Q: The target is a MYND-type domain-containing protein from Fibularhizoctonia psychrophila.

Target sequence: MPPPLAHKQCQNCYKNANPPQFTLKSCQNCSIAHYCNRDCQRADWPNHKKVCKRRAEIRELIRASSAEAALDSTGQILDLRPAERKLKQWISHIYQAYRTLLAYTLINALTLQTTPDRCMTHMLYIALKQTSHKDAPRYFAVEELSFRSISEALQLAEPNSGIESMLEKSRQIRAEGGTGVAIAMIYVAEFHILHLTPTVVRNSLKDRPINNRWDFVFIEMVAAGNTGRIGQFRS

Starting minibinder, the first reference: NKEEMIKELKEMFIEAVEEESENIDLVDEEFIESLVRNKASELPDGASKEELEEVIEDVVELIKAQVDAILLEKELEQ

Folding the sequences together gives this model.
């Protein structure tokens, strides 16, 4: 089983893991945020602090649910750690094999070709639900696609939710003539698992066509699982 | 019979794509087959020819989008 580590990024600087040459260290509190080193972790702490508490609460809830499910005399054990593992594997698959799908989806959904500053005002919300499939690419299906206001998210979130860091990176890219950072908010309501997934678009997208059926494409490609063979495209 | 349905869908796809899909060689043939198999699994046995044609239209659209996504990624890497 290839490890999902190739999809882990430093939450501060977005450097990708490259095992065994370069690995990231997990946040000791939540075990979900990853960093190059202590300097990156310290720099991100104002952004991560409240999210860290929320993620740690969710992790503890998952652990406690597993223990309570073991007490059910009918024998059905609810262990939420497999759900978190499934989501991580699914995200790893999307990043490793299908990062082009997510980038393509975000660019078209936000119409960044004609309205590039929408990446500064809106994000794509992707609600997932579990399927009965046993293979990682098809663990989840799309339940909802919608847009969320970044300004509303900032008002409701802790000041250090990670969104402000993504916006600052977006401003840097835009100052260099690029588009910015498009954000996907991936949520599994069944387990209260939330991931913010940035996609960096350094180029201008002026004059590229818009696919108005981006949602159909995304929903169907996720449902198909893209089998993990996508990375072997012929050139 | 699902296997016969898949065979018929693949034949219909080849026929449909000859005109429609520039740069289809960018997409792995095995990816196309996987997509067809997934869409076929959603159909009941005895699906009408019209239902099969709708699946093919969807598959062609998905392949065109995949080609566009690949070309976009190549542009962004520059």
């Amino acid at each position: 089983m290839p490890p999902p580590l190739a999809h882990k990024q430093c939450q501060n600087c977005y450097k990708n893991a490259n095992p065994p040459q370069f690995t990231l260290k997990s946040c000791q509190n939540c075990s979900i945020a990853h960093y190059c080193n202590r300097d990156c972790q310290r720099a991100d702490w104002p952004n991560h602090k409240k999210v860290c508490k929320r993620r740690a609460e969710i992790r503890e809830l998952i652990r406690a649910s597993s223990a309570e499910a073991a007490l059910d005399s009918t024998g059905q054990i609810l262990d939420l750690r497999p759900a978190e593992r499934k989501l991580k594997q699914w995200i790893s698959h999307i990043y490793q094999a299908y990062r082009t799908l997510l980038a393509y989806t975000l660019i078209n959904a936000l119409t960044l070709q004609t309205t590039p500053d929408r990446c500064m005002t809106h994000m794509l919300y992707i609600a997932l639900k579990q399927t009965s499939h046993k293979d990682a690419p098809r663990y989840f299906a799309v339940e909802e696609l919608s847009f969320r206001s970044i300004s509303e998210a900032l008002q409701l979130a802790e000041p250090n939710s990670g969104i402000e860091s993504m916006l600052e990176k977006s401003r840097q890219i835009r100052a260099e003539g690029g588009t910015g950072v498009a954000i996907a908010m991936i949520y599994v309501a069944e387990f209260h698992i939330l991931h913010l997934t940035p996609t960096v678009v350094r180029n201008s997208l002026k004059d590229r066509p818009i696919n108005n059926r981006w949602d159909f494409v995304f929903i169907e490609m996720v449902a198909a699982g893209n089998t993990g063979r996508i990375g072997q495209f012929r050139s | 019979n699902k296997e016969e349905m898949i065979k018929e869908l693949k034949e219909m796809f080849i026929e449909a794509v000859e005109e429609e899909s520039e740069n289809i060689d960018l997409v792995d043939e095995e990816f196309i087959e996987s997509l067809v198999r997934n869409k076929a699994s959603e159909l009941p046995d005895g699906a009408s020819k019209e239902e099969l044609e709708e699946v093919i239209e969807d598959v062609v659209e998905l392949i065109k989008a995949q080609v566009d996504a690949i070309l976009l990624e190549k542009e962004l890497e520059q």

All structures and binding outcomes here come from computation, not measurement.

If we make L62S and L76Y in the binder, do we lose predicted affinity?

A: Yes, it falls sharply. Both positions are in the binder's third helix, where L62 rests against target F216, V217 and E220, and L76 against target V201. The mutant has no reliable docking, so its new contacts are unknown. Small, polar serine probably covers the greasy F216 and V217 patch poorly, though the bulkier tyrosine may share the blame.

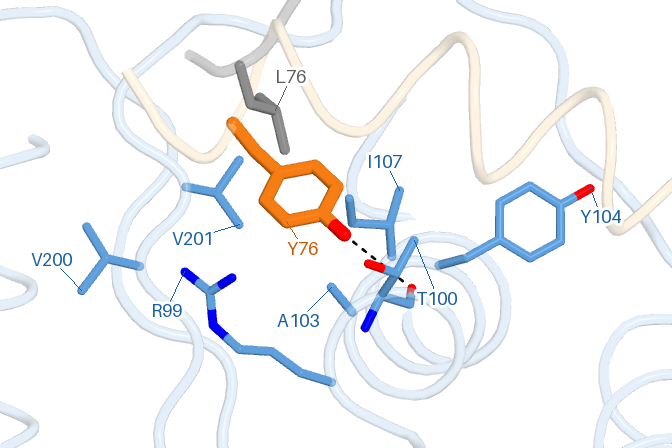
L76Y near target A103, I107 and V201, with old side chains gray, new ones orange and target residues blue. Dashes in these pictures mark polar contacts in a single prediction; the text follows the consensus of the predictions, so the two can differ.

Q: Indicate whether L35F, Q66A and L72F together raise, lower or preserve predicted binding.

A: They lower it greatly. In the reference, L72 in helix 3 nestles against target Y104, I107 and R208. L35 in helix 2 only grazes target A224, as Q66 does target M221 and I230. The mutant cannot be placed with confidence. A rigid ring may fit badly at 72, but that mutation is not isolated.

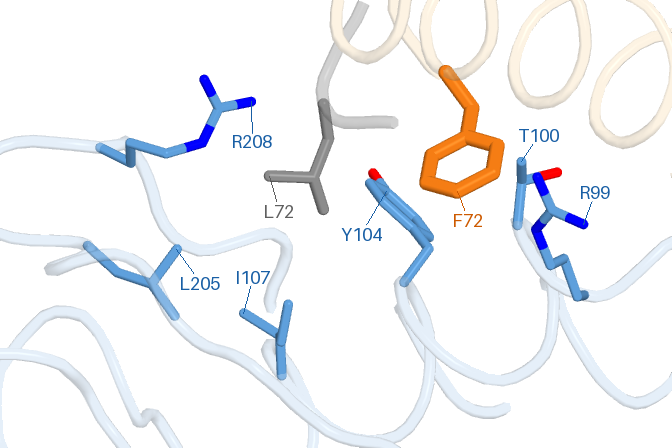
L72F overlaid on the reference pose, near target Y104, I107 and R208.

Q: Might the E30Y, K39N, L76N mutant be expected to bind more poorly?

A: Yes, much poorer binding is expected. K39 in helix 2 loses its salt bridge to target E220, which neutral asparagine cannot replace. Y30 finds no lasting partner, where E30 brushed target R229. N76 stays against target V201 and hydrogen-bonds to the backbone of V200, R202 and N203. However, the binder shifts, pulling F31 off target M221 and N226, and N38 off target A224. The new bonds apparently cannot make up for this.

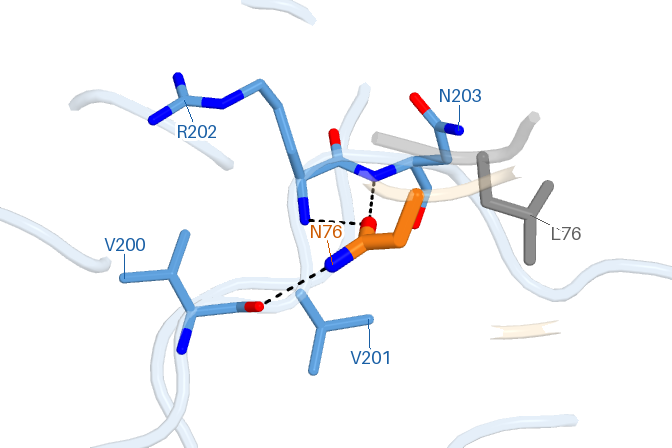
L76N beside target V200, V201, R202 and N203, with the old binder overlaid on the new pose.

Q: Do L72Y, E73Q and E77Q compromise modelled recognition of the target?

A: Yes, severely, and no dependable pose emerges. Another ring replaces the leucine lying against target Y104, I107 and R208. Further along helix 3, E73, which touches target T100, and E77, at the fringe of target R99, both lose their charge. Crowding at 72 and weaker attraction to nearby arginines are both plausible causes.

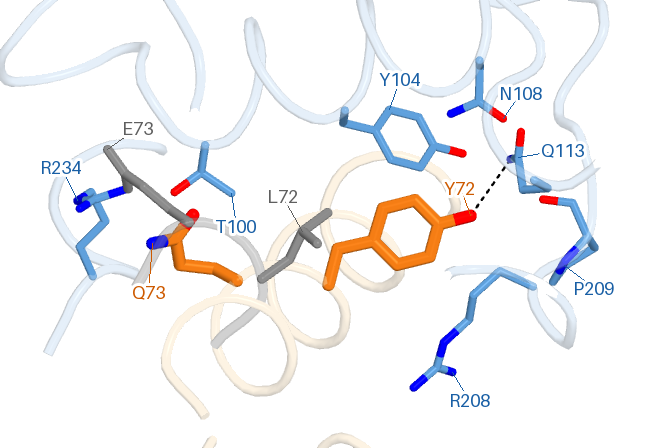
L72Y and E73Q near target T100, Y104 and R208.

Q: Describe the change in predicted affinity resulting from E61Q, A69V and E73S.

A: Predicted affinity falls. In helix 3, E61 pairs with the charge of target R213 and lies against F216; glutamine only touches R213. V69 reaches target T100, L101 and G228 as well as alanine's partner Y104, and S73 stays on target T100. The binder moves, with D58 taking up the bridge to target R213, while F31 and N38 lose their hold. Extra contact at 69 is evidently not enough here.

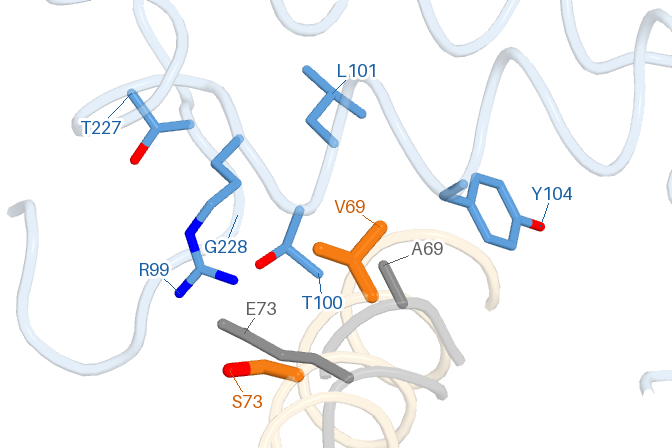
A69V and E73S near target T100, L101, Y104 and G228.

Q: If we make V27H, L62P and A69L, do we lose predicted affinity?

A: Yes, a great deal. Loop position 27 stays clear of the target with either side chain. P62 keeps target F216 but gives up V217 and E220, and proline probably distorts helix 3 because it lacks a backbone amide hydrogen. L69 extends beyond target Y104 to T100, L101 and M221, yet the pose changes and F31 and N38 again come away.

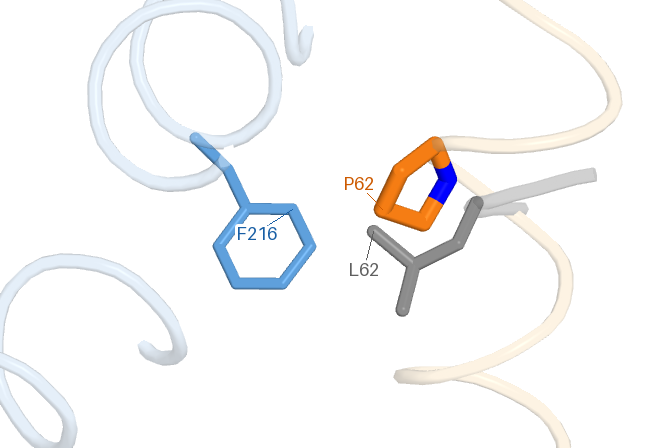
L62P beside target F216, with the old binder overlaid on the new pose.

Q: Indicate whether S34E with I70V raises, lowers or preserves predicted binding.

A: It lowers it. Position 34 in helix 2 has no stable target contact before or after. Shortening I70 in helix 3 trades target F233 for I230, and binder N38 slips off target A224. Isoleucine's extra carbon may be what reaches the F233 ring, although the added charge at 34 could also matter.

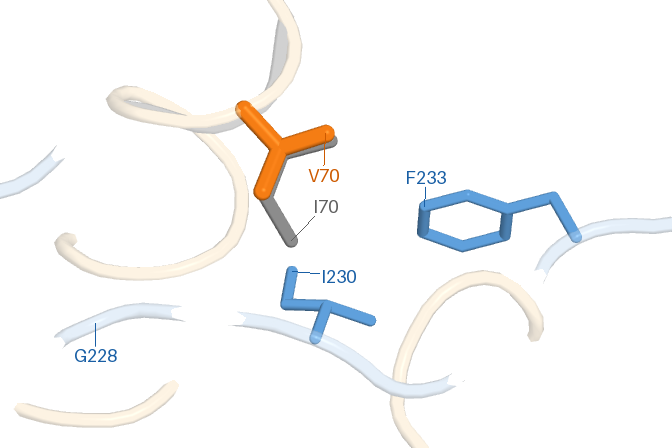
I70V near target I230 and F233.

Q: Might the L26N, L62G, A69D mutant be expected to bind more poorly?

A: Yes, far more poorly, with no trustworthy pose. Loop residue L26 only skims target F233 and R234, so the other mutations look likelier causes. Glycine removes the side chain covering target F216 and V217 and tends to loosen helices. Aspartate puts a charge where A69 meets target Y104, a largely nonpolar setting.

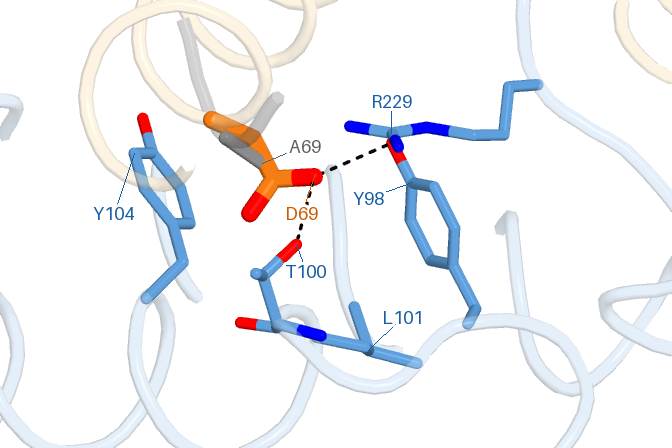
A69D near target T100, L101 and Y104.

Q: Do L26A, D58T and E61M compromise modelled recognition?

A: Yes, it weakens. A26 loses the loop's faint touch on the target. In helix 3, T58 still meets target F216, and M61 still lies against target R213 and F216, but without the salt bridge. The binder repositions, bringing V17 and I24 onto target F233 and detaching F31 and N38. Packing alone may be a poor substitute for the charge pair.

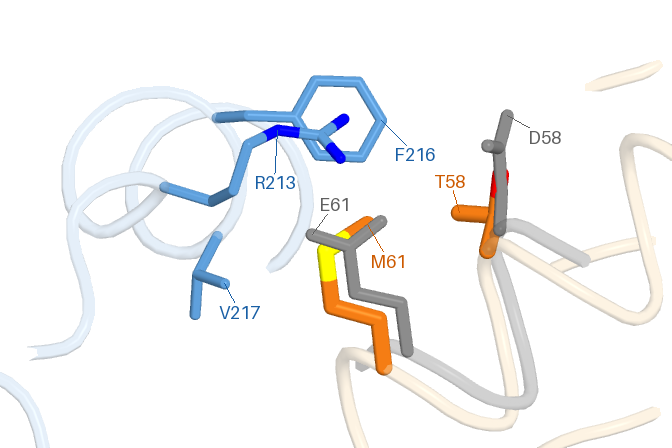
E61M and D58T near target R213, F216 and V217.

Q: Describe the change in predicted affinity resulting from D58H, Q66P and E75D.

A: It drops steeply, and the docking is uncertain. Histidine replaces the aspartate against target F216, and proline lands in the middle of helix 3, which it probably disrupts. E75 bridges to target R208 and makes a backbone hydrogen bond with target N203; the shorter aspartate may struggle to reach the arginine.

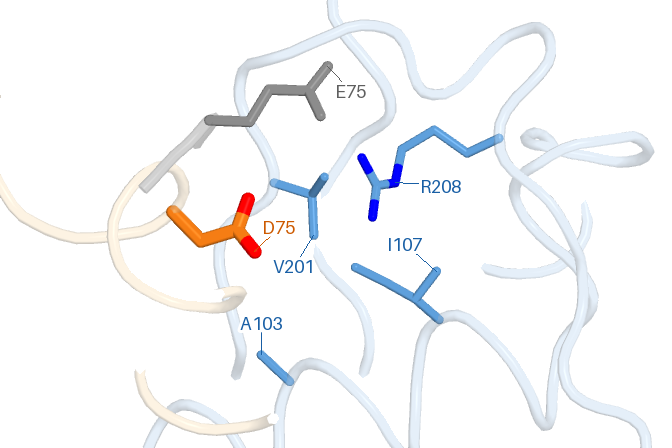
E75D overlaid on the reference pose, near target V201 and R208.

Q: If we make K39Q, D58L and L62K, do we lose predicted affinity?

A: Yes, heavily, and no convincing complex forms. Q39 cannot supply the positive charge for target E220, and L58 changes the residue beside target F216. Lysine at 62 could in principle pair with E220, but it also brings charge onto target F216 and V217, which probably suit leucine better.

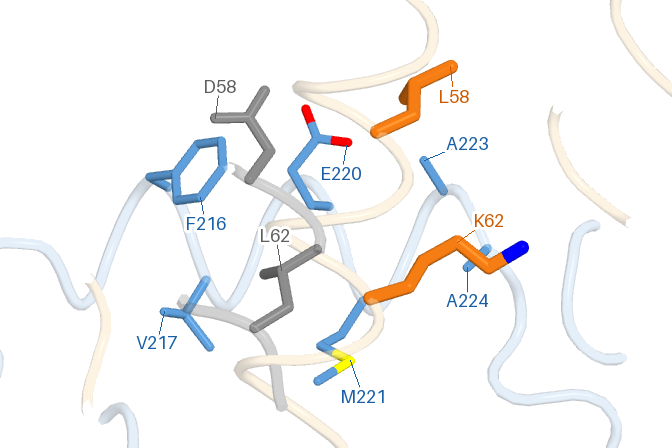
L62K and D58L overlaid on the reference pose, near target F216, V217 and E220.

Q: Indicate whether F31L with A69M raises, lowers or preserves predicted binding.

A: It raises it, and this mutant becomes the reference. L31 in helix 2 keeps target M221 while giving up phenylalanine's contacts with N226 and I230. M69 retains target Y104 and adds L101 and M221. The pose adjusts, and binder D68 gains a salt bridge to target R208. Flexible methionine may fill this hydrophobic space well. Valine and leucine also added contacts at 69, in mutants that fared worse, but their accompanying mutations differed, so methionine cannot take sole credit.

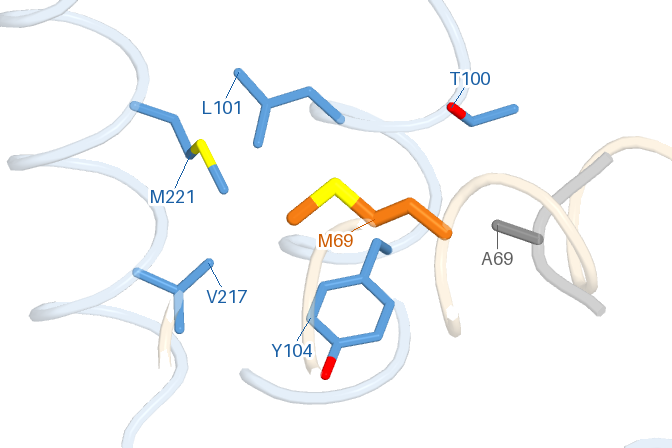
A69M near target L101, Y104 and M221.

Q: Might adding S34A, E42K and L72M be expected to make binding poorer?

A: No, it should bind better, and these mutations join F31L and A69M in the reference. In helix 2, E42 bridges to target R54 but sits near the like charges of target E57 and E220. Lysine gives up the bridge and removes that repulsion, only just reaching E220. A34 touches target A224 more lightly than serine did. M72 keeps target Y104 and R208 and exchanges I107 for A103. Elsewhere, binder E30 gains a backbone hydrogen bond with target N226, and D58 loses its bridge to target K50. Charge relief and a pliable chain at 72 could both contribute.

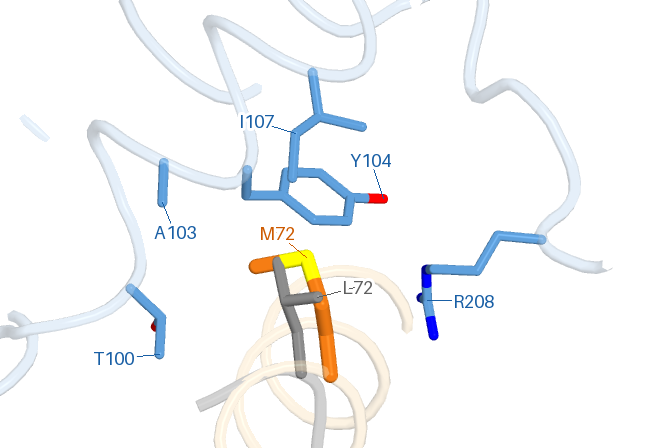
L72M near target A103, Y104, I107 and R208.

Q: Do D28N, E61V and I70V compromise modelled recognition?

A: Yes, badly. Loop position 28 stays off the target. V61 touches target R213 and F216 but cannot form the salt bridge, and V70 again trades target F233 for I230. The binder shifts, and although D58 picks up target R213, helix 2 loses the contacts of E30, L31 and L35 with target N226, M221 and A224. This fits the earlier setbacks involving 61 and 70.

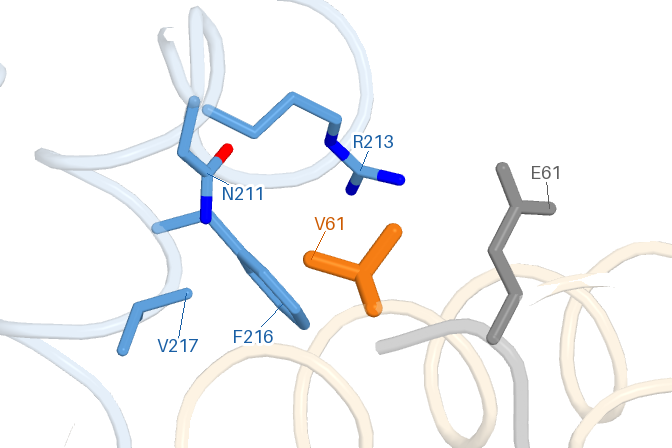
E61V near target R213 and F216, with the old binder overlaid on the new pose.

Q: Describe the change in predicted affinity resulting from M5Y, M12V and D68E.

A: It falls a long way. The longer E68 stays against target Y104 and hydrogen-bonds to it, but loses aspartate's bridge to target R208. The pose moves, and E30, L31 and L35 disengage. Positions 5 and 12 in helix 1 make no steady target contact in either form, so any effect from them is probably through the binder's own fold.

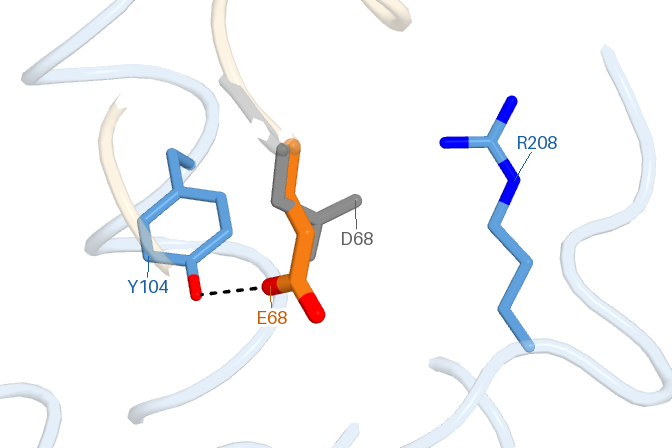
D68E near target Y104 and R208.

Q: If we make M12V, K74M and L76E, do we lose predicted affinity?

A: Yes, by a wide margin. Positions 12 and 74 remain off the interface, while E76 hardly reaches target N203, where leucine rested. Binder N38 gains a hydrogen bond to target E220, and M69 reaches target T100. However, the links from E30 to target N226, D68 to target R208 and E73 to target T100 disappear. The direct contacts explain so large a drop only in part.

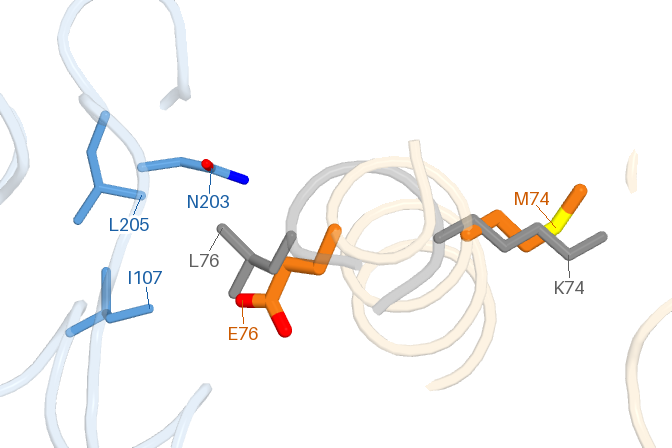
L76E and K74M near target I107, N203 and L205.

Q: Which design is best overall?

A: The reference carrying F31L, S34A, E42K, A69M and L72M. It is predicted to bind better than the start, with a confidently modelled interface.

Final sequence: NKEEMIKELKEMFIEAVEEESENIDLVDEELIEALVRNKASKLPDGASKEELEEVIEDVVELIKAQVDMILMEKELEQ

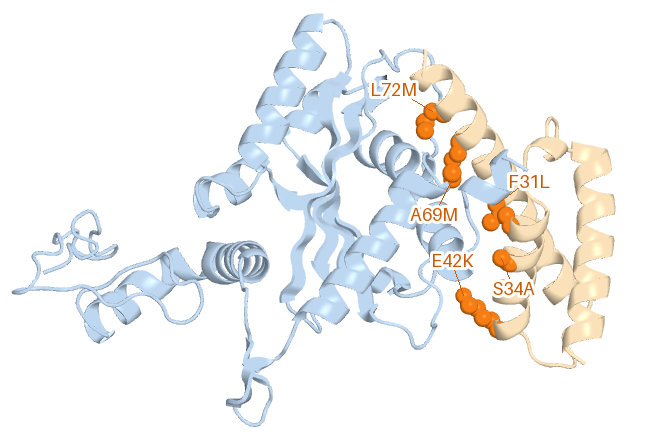
The final complex, with the target pale blue, the binder pale orange and the side chains that differ from the start as orange spheres.

Q: What does this target want from a binder?

A: The predictions favor a hydrophobic face on helix 3: leucine at 62 for target F216 and V217, methionine at 69 for L101 and Y104, isoleucine at 70 for F233, and methionine at 72 for A103 and Y104. Leucine at 76 rests on target N203.

Around that face they favor acidic residues, with E61 meeting target R213, D68 and E75 meeting R208, and E73 meeting R99. Helix 2 supplies a second hold, through L31 on target M221, L35 on A224, E30's bond to N226 and K39's bridge to E220. Lysine at 42 avoids placing another acid near the target's glutamates.

Since mutations always came in groups, these preferences are inferences. The predictions argue against small or charged residues at 62, rings at 72, a neutral residue at 39 or 61, shortening 70, changing the length of the acids at 68 and 75, and proline in helix 3. They also disfavor extra local contacts that come with helix 2 losing its hold on the target.